What Makes a Minibinder Better Against a Bet v I/Major Latex Protein Domain

The target is a Bet v I/Major latex protein domain-containing protein from Pentapetalae, and the sequence shown may be only one domain of it.

Target sequence: MGVVTYSQEFTCAVAPSRMFKALILDSHNIIPKIVPGGIKSVEFIEGDGGVGSIKQTNFGESAHIKYTKHKIDALDVENFYCKYTLIESDIKFDKIKFIVYEVKFASANDGCVCKMTSEYHVEEGAELKEDDIKQGKDRAMGLFKTVEEYLLANPVVCA

Starting binder, an 88-residue minibinder and the first parent: SKEELKKRLLAFFKEVVEEFREKNDGELSSDDVAEAADQAEDYAEENFGGLLSNSEIFRVMEEYLSENYPDDNALLLLFIKFFDGPFL

Predicted starting complex, target first:
């Protein structure tokens, strides 16, 4: 079994508690509002957002992938930490078994820093280079910045 | 019809993939998969004016690679290329 781990760092001018709420805790209410053309809905199809919950994201018609399902593996609200696993999508995953993400938010320069690790569990003999995930990293940064812009323009949201 | 457009897209994608393999002695690199997918999307936009959704375009490529290169890394790379980001 092949395991490849990559990391990404995000920074913004919004407090870590607000970014953590928007991206993790309250994403089902927030994300479809800020990207309604790209994200049709976000739903907890199992649980209420705690450990063991399954979150389904349904993408709009412009996306190549119709949905994803993530399982919440660990959640520490006080320390702005979440570990979650991509367990299902509408495409066939013969070469990918699952992807484990960890995110940690912390205060930085009157805003926050978010550190993410992505652990790709792939079939033996499969190769996954950092350049191969570049577009996914760019999309993650784009969403992070879109959330930042929304929260700056709407100070009471996730306060 | 959409079935006819999908056949035209398949023929185009197959040609691009085979050209890349020819240049690389039968191999299909991660850069080649990414480029072939970009060209297929451009072809569909230029020739079909958005009549095929991105999901439909993806399925044409996925089915071709799955059927013709099942032991290759290409499906993994195609998925990673279009994965919508780690937060979602």
């Amino acid at each position: 079994m092949g395991v490849v781990t990559y990391s990404q760092e995000f920074t913004c001018a919004v407090a870590p508690s607000r970014m953590f709420k928007a991206l993790i805790l309250d994403s089902h209410n927030i994300i479809p509002k800020i990207v309604p053309g790209g994200i049709k809905s976000v739903e907890f199809i199992e649980g209420d957002g705690g450990v063991g919950s399954i979150k389904q994201t349904n993408f709009g018609e412009s996306a190549h992938i119709k949905y994803t399902k993530h399982k919440i593996d660990a959640l520490d609200v006080e320390n702005f930490y979440c570990k979650y696993t991509l367990i299902e999508s509408d495409i066939k995953f013969d070469k990918i078994k699952f992807i484990v993400y960890e995110v940690k938010f912390a205060s930085a320069n009157d805003g926050c820093v978010c550190k993410m690790t992505s652990e790709y569990h792939v079939e033996e003999g499969a190769e996954l280079k950092e350049d191969d995930i570049k577009q996914g990293k760019d999309r993650a940064m784009g969403l992070f910045k879109t959330v930042e812009e929304y929260l700056l323009a709407n100070p009471v949201v996730c306060a | 019809s959409k079935e006819e457009l999908k056949k035209r897209l398949l023929a185009f994608f197959k040609e691009v993939v085979e050209e890349f393999r020819e240049k690389n002695d039968g191999e299909l690199s991660s850069d080649d998969v990414a480029e072939a997918a970009d060209q297929a999307e451009d072809y569909a936009e230029e020739n079909f004016g958005g009549l095929l959704s991105n999901s439909e375009i993806f399925r044409v490529m996925e089915e071709y690679l799955s059927e013709n290169y099942p032991d290759d890394n290409a499906l993994l790379l195609l998925f990673i290329k279009f994965f919508d980001g780690p937060f979602l």

The structures and binding outcomes described here all come from a structure prediction model; none of them was measured in a laboratory.

Round 1 brings in E41F/N54L/I80N/P86A, spread over helices 2, 3 and 4 and the C-terminal loop of the binder. Can the interface absorb two polar residues turned greasy, one greasy residue turned polar, and a trimmed proline?
Result: the combination is predicted to bind much worse, and the parent stays as it was. In the parent, binder Glu41 hydrogen-bonds to target His64, and the Asn54 side chain bonds to the backbone of target Ser62. Binder Ile80 packs among target Ile96, Tyr120, Leu128 and Ile133, while Pro86 lies against target Tyr101, Met116 and Ala140. The variant gives no pose reliable enough to read, so the blame cannot be divided. A likely contributor is I80N, which puts a polar amide among greasy target side chains.

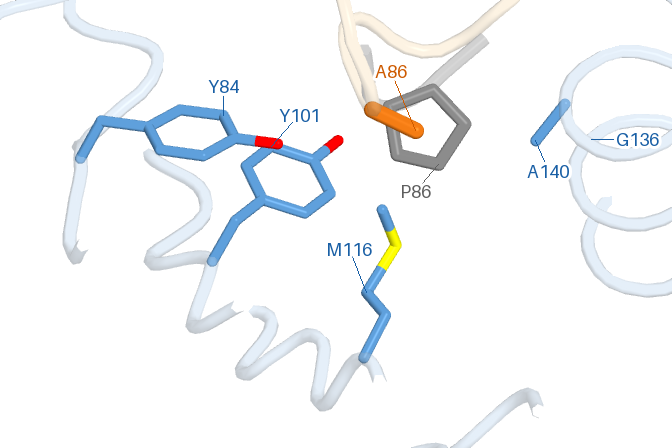
Close-up of P86A, with the old side chain in gray, the new one in orange and target residues Tyr84, Tyr101, Met116, Gly136 and Ala140 in blue. Each close-up shows one of several predicted models, with close polar atoms joined by dashes; the description keeps to bonds found in a majority of the models.

Round 2 tests F58H in helix 3 of the binder. Does an aromatic ring that is smaller and more polar do the job of phenylalanine here?
Result: F58H is predicted to be deleterious, so the parent is unchanged. Phe58 packs on target His64 and Ile91, and His58 still touches both. The visible losses are next door: binder Arg59 gives up its salt bridge and hydrogen bond with target Asp90, and the backbone of binder Asp71 lets go of target Lys95. Binder Glu62 gains a hydrogen bond to the backbone of target Lys92, which does not make up the difference. The probable reason is that histidine is less greasy than phenylalanine and so a poorer partner for Ile91.

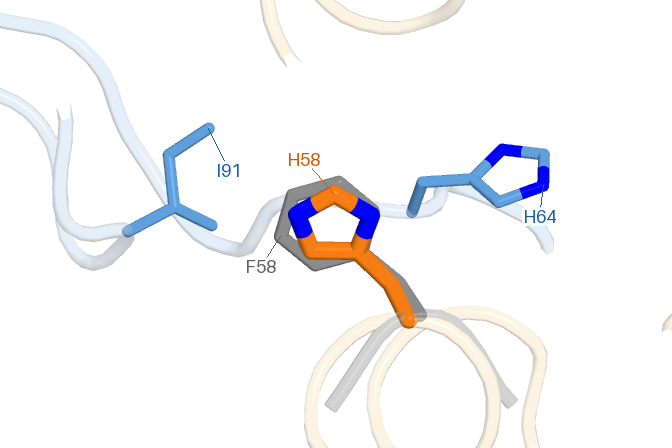
Close-up of F58H beside target residues His64 and Ile91.

Round 3 returns to the same position with F58N. What if the ring is replaced by a small amide that can hydrogen-bond?
Result: this substitution is computed to be unfavorable, and the parent stands. Asn58 does form a hydrogen bond to the backbone of target His64 and still packs on that residue, but its contact with target Ile91 is gone. Binder Glu62 now reaches Ile91 and the backbone of target Lys92. As with histidine, the likely cost is greasy surface lost to a polar side chain, and one new hydrogen bond does not repay it.

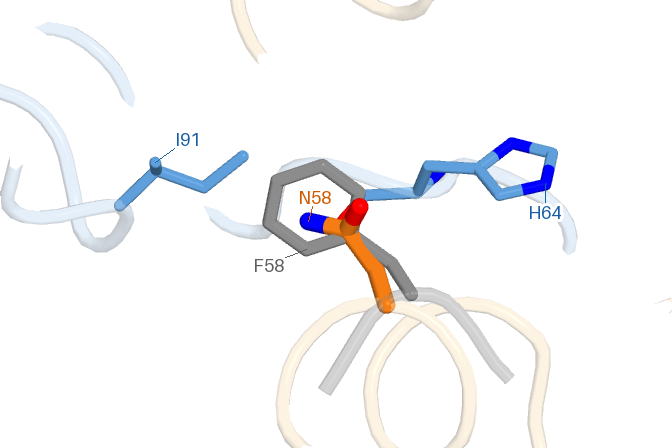
Close-up of F58N beside target residues His64 and Ile91.

Round 4 tests F87A, in the loop at the binder's C-terminal end. How much does this position depend on the size of its side chain?
Result: F87A is expected to be a weaker binder, and the parent is kept. Phe87 sits in a greasy pocket of the target, touching Phe10, Leu23, Met116, Ala140, Leu143 and Phe144. Ala87 reaches none of these and meets target His70 instead. Binder Asn73 also loses its contacts with target Ala126 and Glu127. The simplest inference is that a methyl group is too small to fill the space the ring occupied.

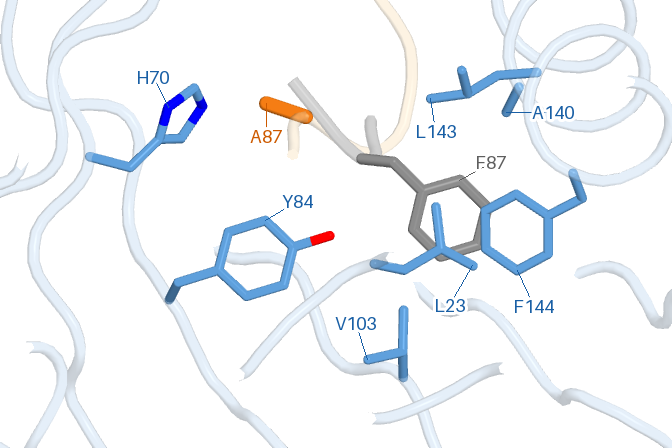
Close-up of F87A, with target residues Leu23, His70, Tyr84, Val103, Ala140, Leu143 and Phe144.

Round 5 tests S55T in helix 3 of the binder. What does one extra methyl group do when the hydroxyl is kept?
Result: S55T is predicted to be neutral, and the parent is retained. Ser55 only grazes target Ala63, His64 and Lys66. Thr55 is modelled with side-chain hydrogen bonds to the backbone of Ala63 and His64, while binder Asn73 loses its contact with target Ala126. The change is small and keeps the same polar group, which probably explains the small effect.

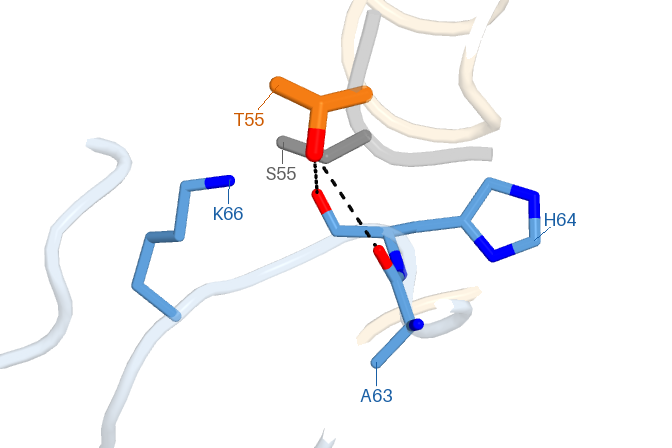
Close-up of S55T beside target residues Ala63, His64 and Lys66.

Round 6 goes back to the C-terminal loop with F87D. What does a negative charge do in place of the ring?
Result: F87D is predicted to bind worse, leaving the parent in place. All six pocket contacts of Phe87 disappear, and Asp87 packs on target His70. Nearby, the backbone of binder Pro86 loses its hydrogen bond to target Tyr84. A charged side chain is a poor match for a greasy pocket, which is the likely reason.

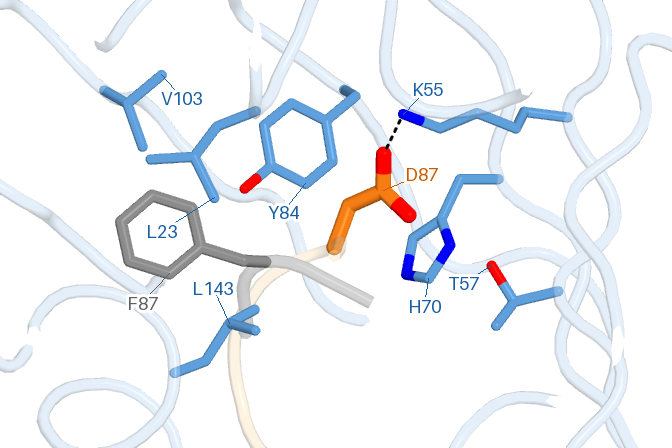
Close-up of F87D, with target residues Leu23, Lys55, Thr57, His70, Tyr84, Val103 and Leu143.

Round 7 combines F87D with three other substitutions, as L76E/K81Y/D84N/F87D. Does the same aspartate behave differently in new company?
Result: the set is predicted to be tolerated, with no clear gain or loss, and the parent does not change. The whole binder shifts on the target. Asp87 again leaves the pocket, and Asn84 loses the salt bridge that Asp84 makes with target Arg139. On the other side of the ledger, Glu76 bonds to the backbone of target Lys95 and packs on Lys95 and Ile96, where Leu76 had packed on Ile96 and Val122. Tyr81 packs on target Gly136 and Lys137. New contacts from helix 4 may offset the lost ones, but the set does not show which substitution does so.

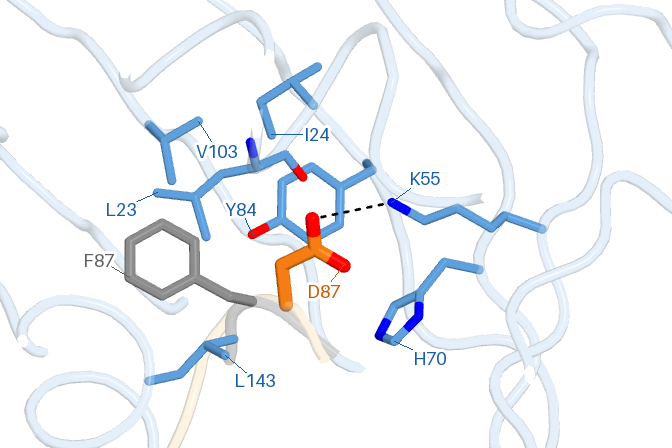
Close-up of F87D within the four-substitution variant, with target residues Leu23, Ile24, Lys55, His70, Tyr84, Val103 and Leu143.

Round 8 tests S30A/S55T/K81L/F82Q, touching helices 2, 3 and 4 of the binder. What follows when two side chains lose polarity and one aromatic gains it?
Result: the combination is computed to be unfavorable, and the parent carries on. Ser30 hydrogen-bonds to target Asp132; Ala30 can only pack on it. The backbone of residue 81 loses its hydrogen bond to target Arg139, and Leu81 packs on target Gln135. Gln82 keeps the contact of Phe82 with target His64 and adds a hydrogen bond. S55T is neutral alone, so the cause more likely lies among the others, perhaps in the hydrogen bond lost at Ser30.

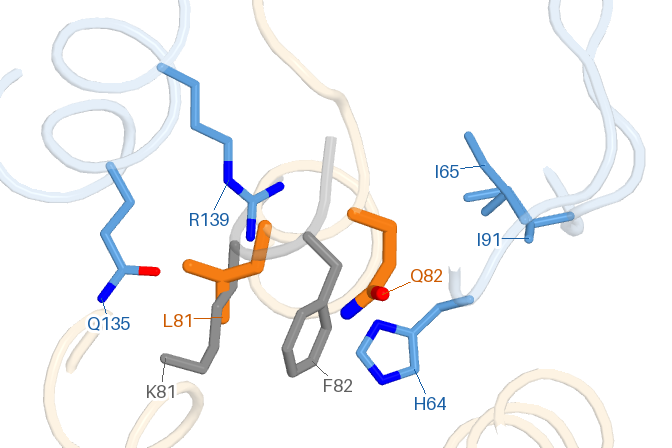
Close-up of F82Q and K81L, with target residues His64, Ile65, Ile91, Gln135 and Arg139.

Round 9 tests F58Y/R59Y/D72E/K81S, with two neighbors in helix 3, one loop residue and one residue in helix 4. Can a pair of tyrosines stand in for Phe58 and Arg59?
Result: the variant is predicted to bind much worse, and the parent is untouched. Arg59 normally pairs its positive charge with target Asp90 and packs on target Ile91, beside Phe58. No dependable pose comes back, so the new contacts cannot be read. Since tyrosine carries no positive charge to pair with Asp90, R59Y is a reasonable suspect, though not an isolated one.

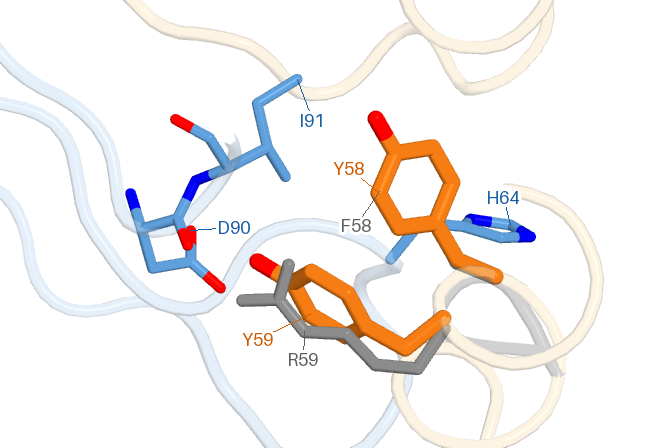
Close-up of F58Y and R59Y, with the variant laid onto the earlier design's pose and target residues His64, Asp90 and Ile91 drawn.

Round 10 tests L77Y in helix 4 of the binder. What does a larger side chain with a hydroxyl do at this site?
Result: L77Y is predicted to be beneficial, and it is carried forward in a new parent. Leu77 packs on target Asp132, an acidic neighbor for a greasy side chain. Tyr77 instead hydrogen-bonds to the backbone of target Glu127. Tyrosine has a polar group that leucine lacks, which probably accounts for the gain.

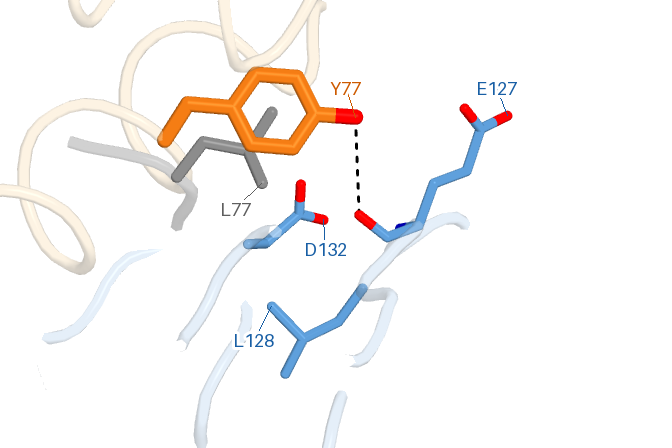
Close-up of L77Y beside target residues Glu127, Leu128 and Asp132.

Round 11 tests L75R, also in helix 4. Is a positive charge useful next to an acidic residue of the target?
Result: L75R is predicted to be neutral, so the parent with Tyr77 remains. Leu75 packs on target Asp94; Arg75 keeps that contact and adds a salt bridge. The charges match, yet no benefit is computed, and the contacts do not show why.

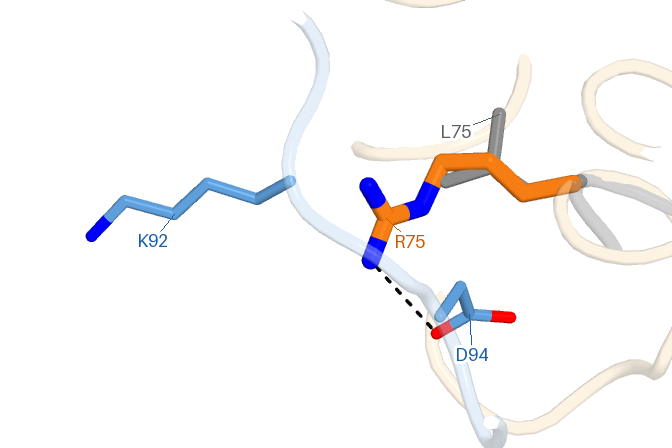
Close-up of L75R beside target residues Lys92 and Asp94.

Round 12 tests D31K/I80L/F82Y, one substitution in helix 2 and two in helix 4. What happens when a charge is reversed and two greasy residues are exchanged for close relatives?
Result: the trio is expected to be a stronger binder, and all three substitutions join the parent. Residue 31 has no steady contact with the target before or after. Ile80 packs on target Ile96, Leu128 and Ile133, whereas Leu80 packs on Asp132 and Ile133. Tyr82 stays against target His64, as Phe82 did. These contacts do not explain the improvement, and no single substitution can claim it.

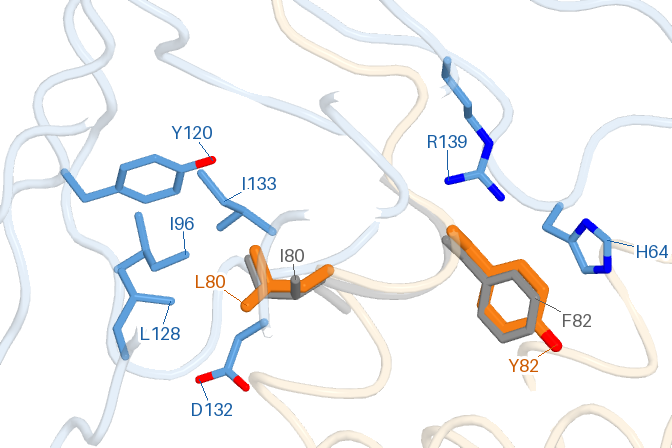
Close-up of I80L and F82Y, with target residues His64, Ile96, Tyr120, Leu128, Asp132, Ile133 and Arg139.

Round 13 tests F79L/P86E/F87T/L88Q, one residue in helix 4 and the last three of the chain. Can the C-terminal loop work with polar side chains?
Result: the set is predicted to be highly damaging, and the parent stays. The binder shifts on the target. Thr87 leaves the pocket for target Thr68, Leu86 and Phe93. Leu88, which packs on target Ile39, Thr57, Phe59 and Leu143, becomes a glutamine near target Tyr101, Met116 and Lys137. Glu86 now packs on target Ile65. Binder Glu41 and Asn54 also lose their hydrogen bonds to the target. The likely problem is polar side chains replacing greasy ones at the chain's end, though their shares cannot be separated.

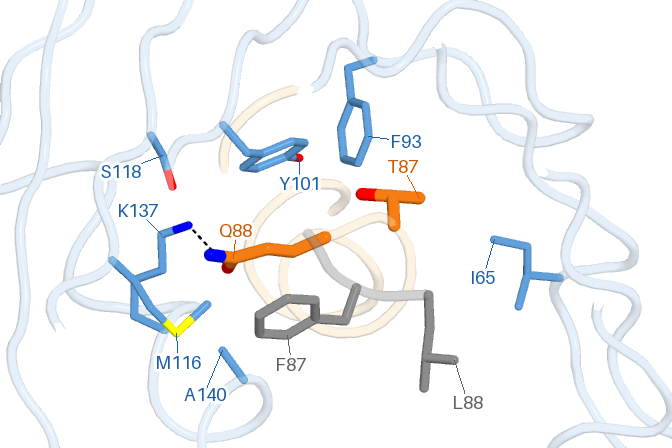
Close-up of F87T and L88Q, with the old binder laid onto the new pose and target residues Ile65, Phe93, Tyr101, Met116, Ser118, Lys137 and Ala140 drawn.

Round 14 tests Y82F/P86I/F87M, one residue in helix 4 and two in the C-terminal loop. Is greasiness alone enough at the end of the chain?
Result: the trio is predicted to bind worse, and the parent is kept. Phe82 still packs on target His64, and Ile86 keeps every contact of Pro86. Met87 is different: it touches only target Tyr84, and the six pocket contacts of Phe87 are gone. That makes F87M the likeliest culprit, perhaps because methionine lacks an aromatic ring, but the round does not isolate it.

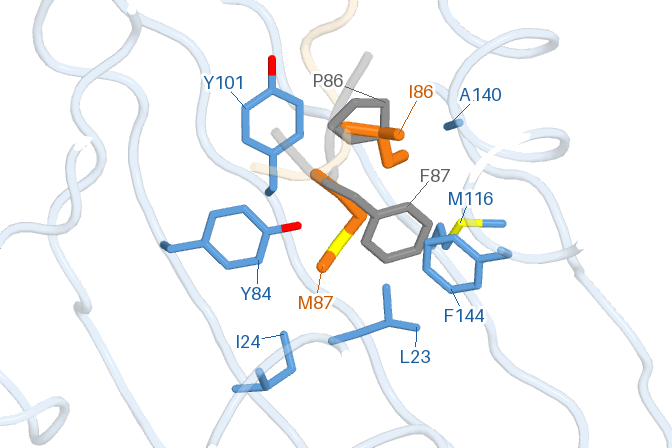
Close-up of F87M and P86I, with target residues Leu23, Ile24, Tyr84, Tyr101, Met116, Ala140 and Phe144.

Round 15 tests E41D/L76D/F79A/K81Y, one substitution in helix 2 and three in helix 4. What comes of shortening one acid, adding another, removing a ring and adding a different one?
Result: the set is predicted to be advantageous, and all four substitutions enter the parent. Asp41 keeps the hydrogen bond to target His64. Leu76 touches only target Ile96, but Asp76 hydrogen-bonds to the backbone of target Asp94, Lys95 and Ile96. Ala79 retains only Phe93 of the three target residues Phe79 packs on, while binder Leu80 and Phe83 pick up contacts with Phe93. Tyr81 adds packing on target Gln135. The new hydrogen bonds of Asp76 are a plausible source of the gain, but the credit remains shared.

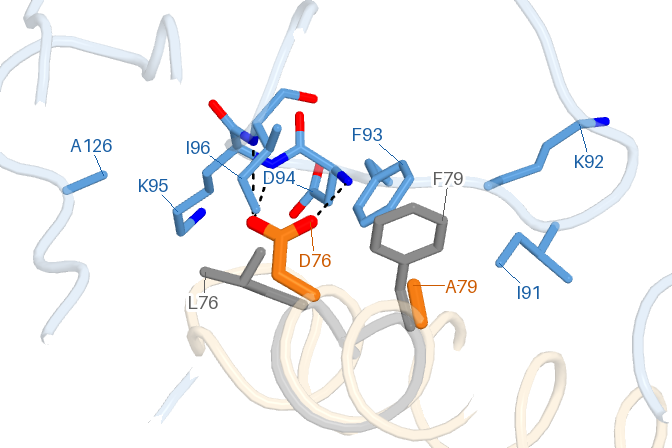
Close-up of L76D and F79A, with target residues Ile91, Lys92, Phe93, Asp94, Lys95, Ile96 and Ala126.

Round 16 tests D41P in helix 2 of the binder. Does this position need its acid?
Result: D41P is expected to be a weaker binder, and the parent holds. Asp41 hydrogen-bonds to target His64 and packs on it; Pro41 only grazes it. The proline side chain cannot form that hydrogen bond, which is the likely reason.

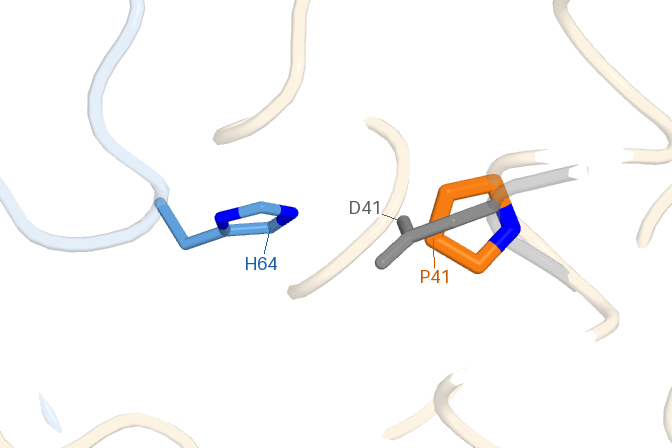
Close-up of D41P beside target residue His64.

The best design overall is therefore the parent from round 15, which carries D31K/E41D/L76D/L77Y/F79A/I80L/K81Y/F82Y relative to the start. It is predicted to bind much better than the starting design.

Final binder sequence: SKEELKKRLLAFFKEVVEEFREKNDGELSSKDVAEAADQADDYAEENFGGLLSNSEIFRVMEEYLSENYPDDNALDYLALYYFDGPFL

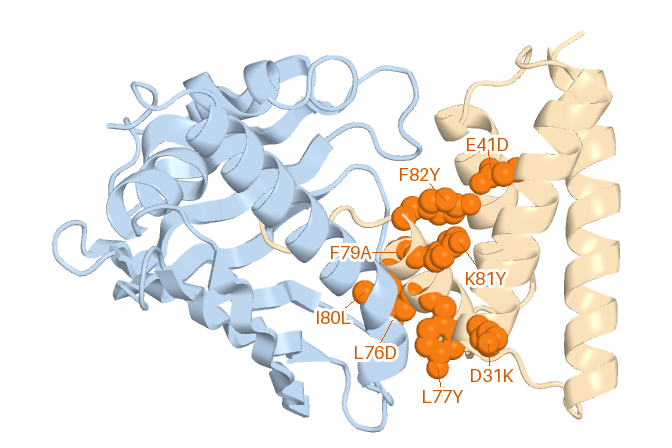
The whole final complex, with the target in pale blue, the binder in pale orange and the side chains that differ from the start as orange spheres.

What does this target want from a binder? The predictions favor a large aromatic residue at position 87, filling the pocket formed by target Phe10, Leu23, Met116, Ala140, Leu143 and Phe144. Alanine and aspartate are each unfavorable there alone, and the sets containing threonine or methionine also do worse. The one set with Asp87 that breaks even does so in a shifted pose. Keeping Leu88 greasy looks prudent too, though it is tested only in a group.

In helix 3, the predictions favor phenylalanine at position 58, against target His64 and Ile91, over histidine or asparagine. Keeping Arg59 opposite target Asp90 is sensible, with the caution that its replacement is never tested alone. In helix 2, an acid at position 41 suits target His64, and proline does not.

Helix 4 rewards polar groups that reach the target's backbone. Tyr77 is the clearest case, because it is tested alone; Asp76 is promising but arrives in company. Position 80 appears to want a greasy side chain: leucine sits in a favored set and asparagine in a failed one. An added contact is no guarantee, since the new salt bridge of Arg75 and the new hydrogen bonds of Thr55 leave predicted binding about where it was. Above all, the predictions advise against putting polar or undersized side chains where the target offers a greasy pocket.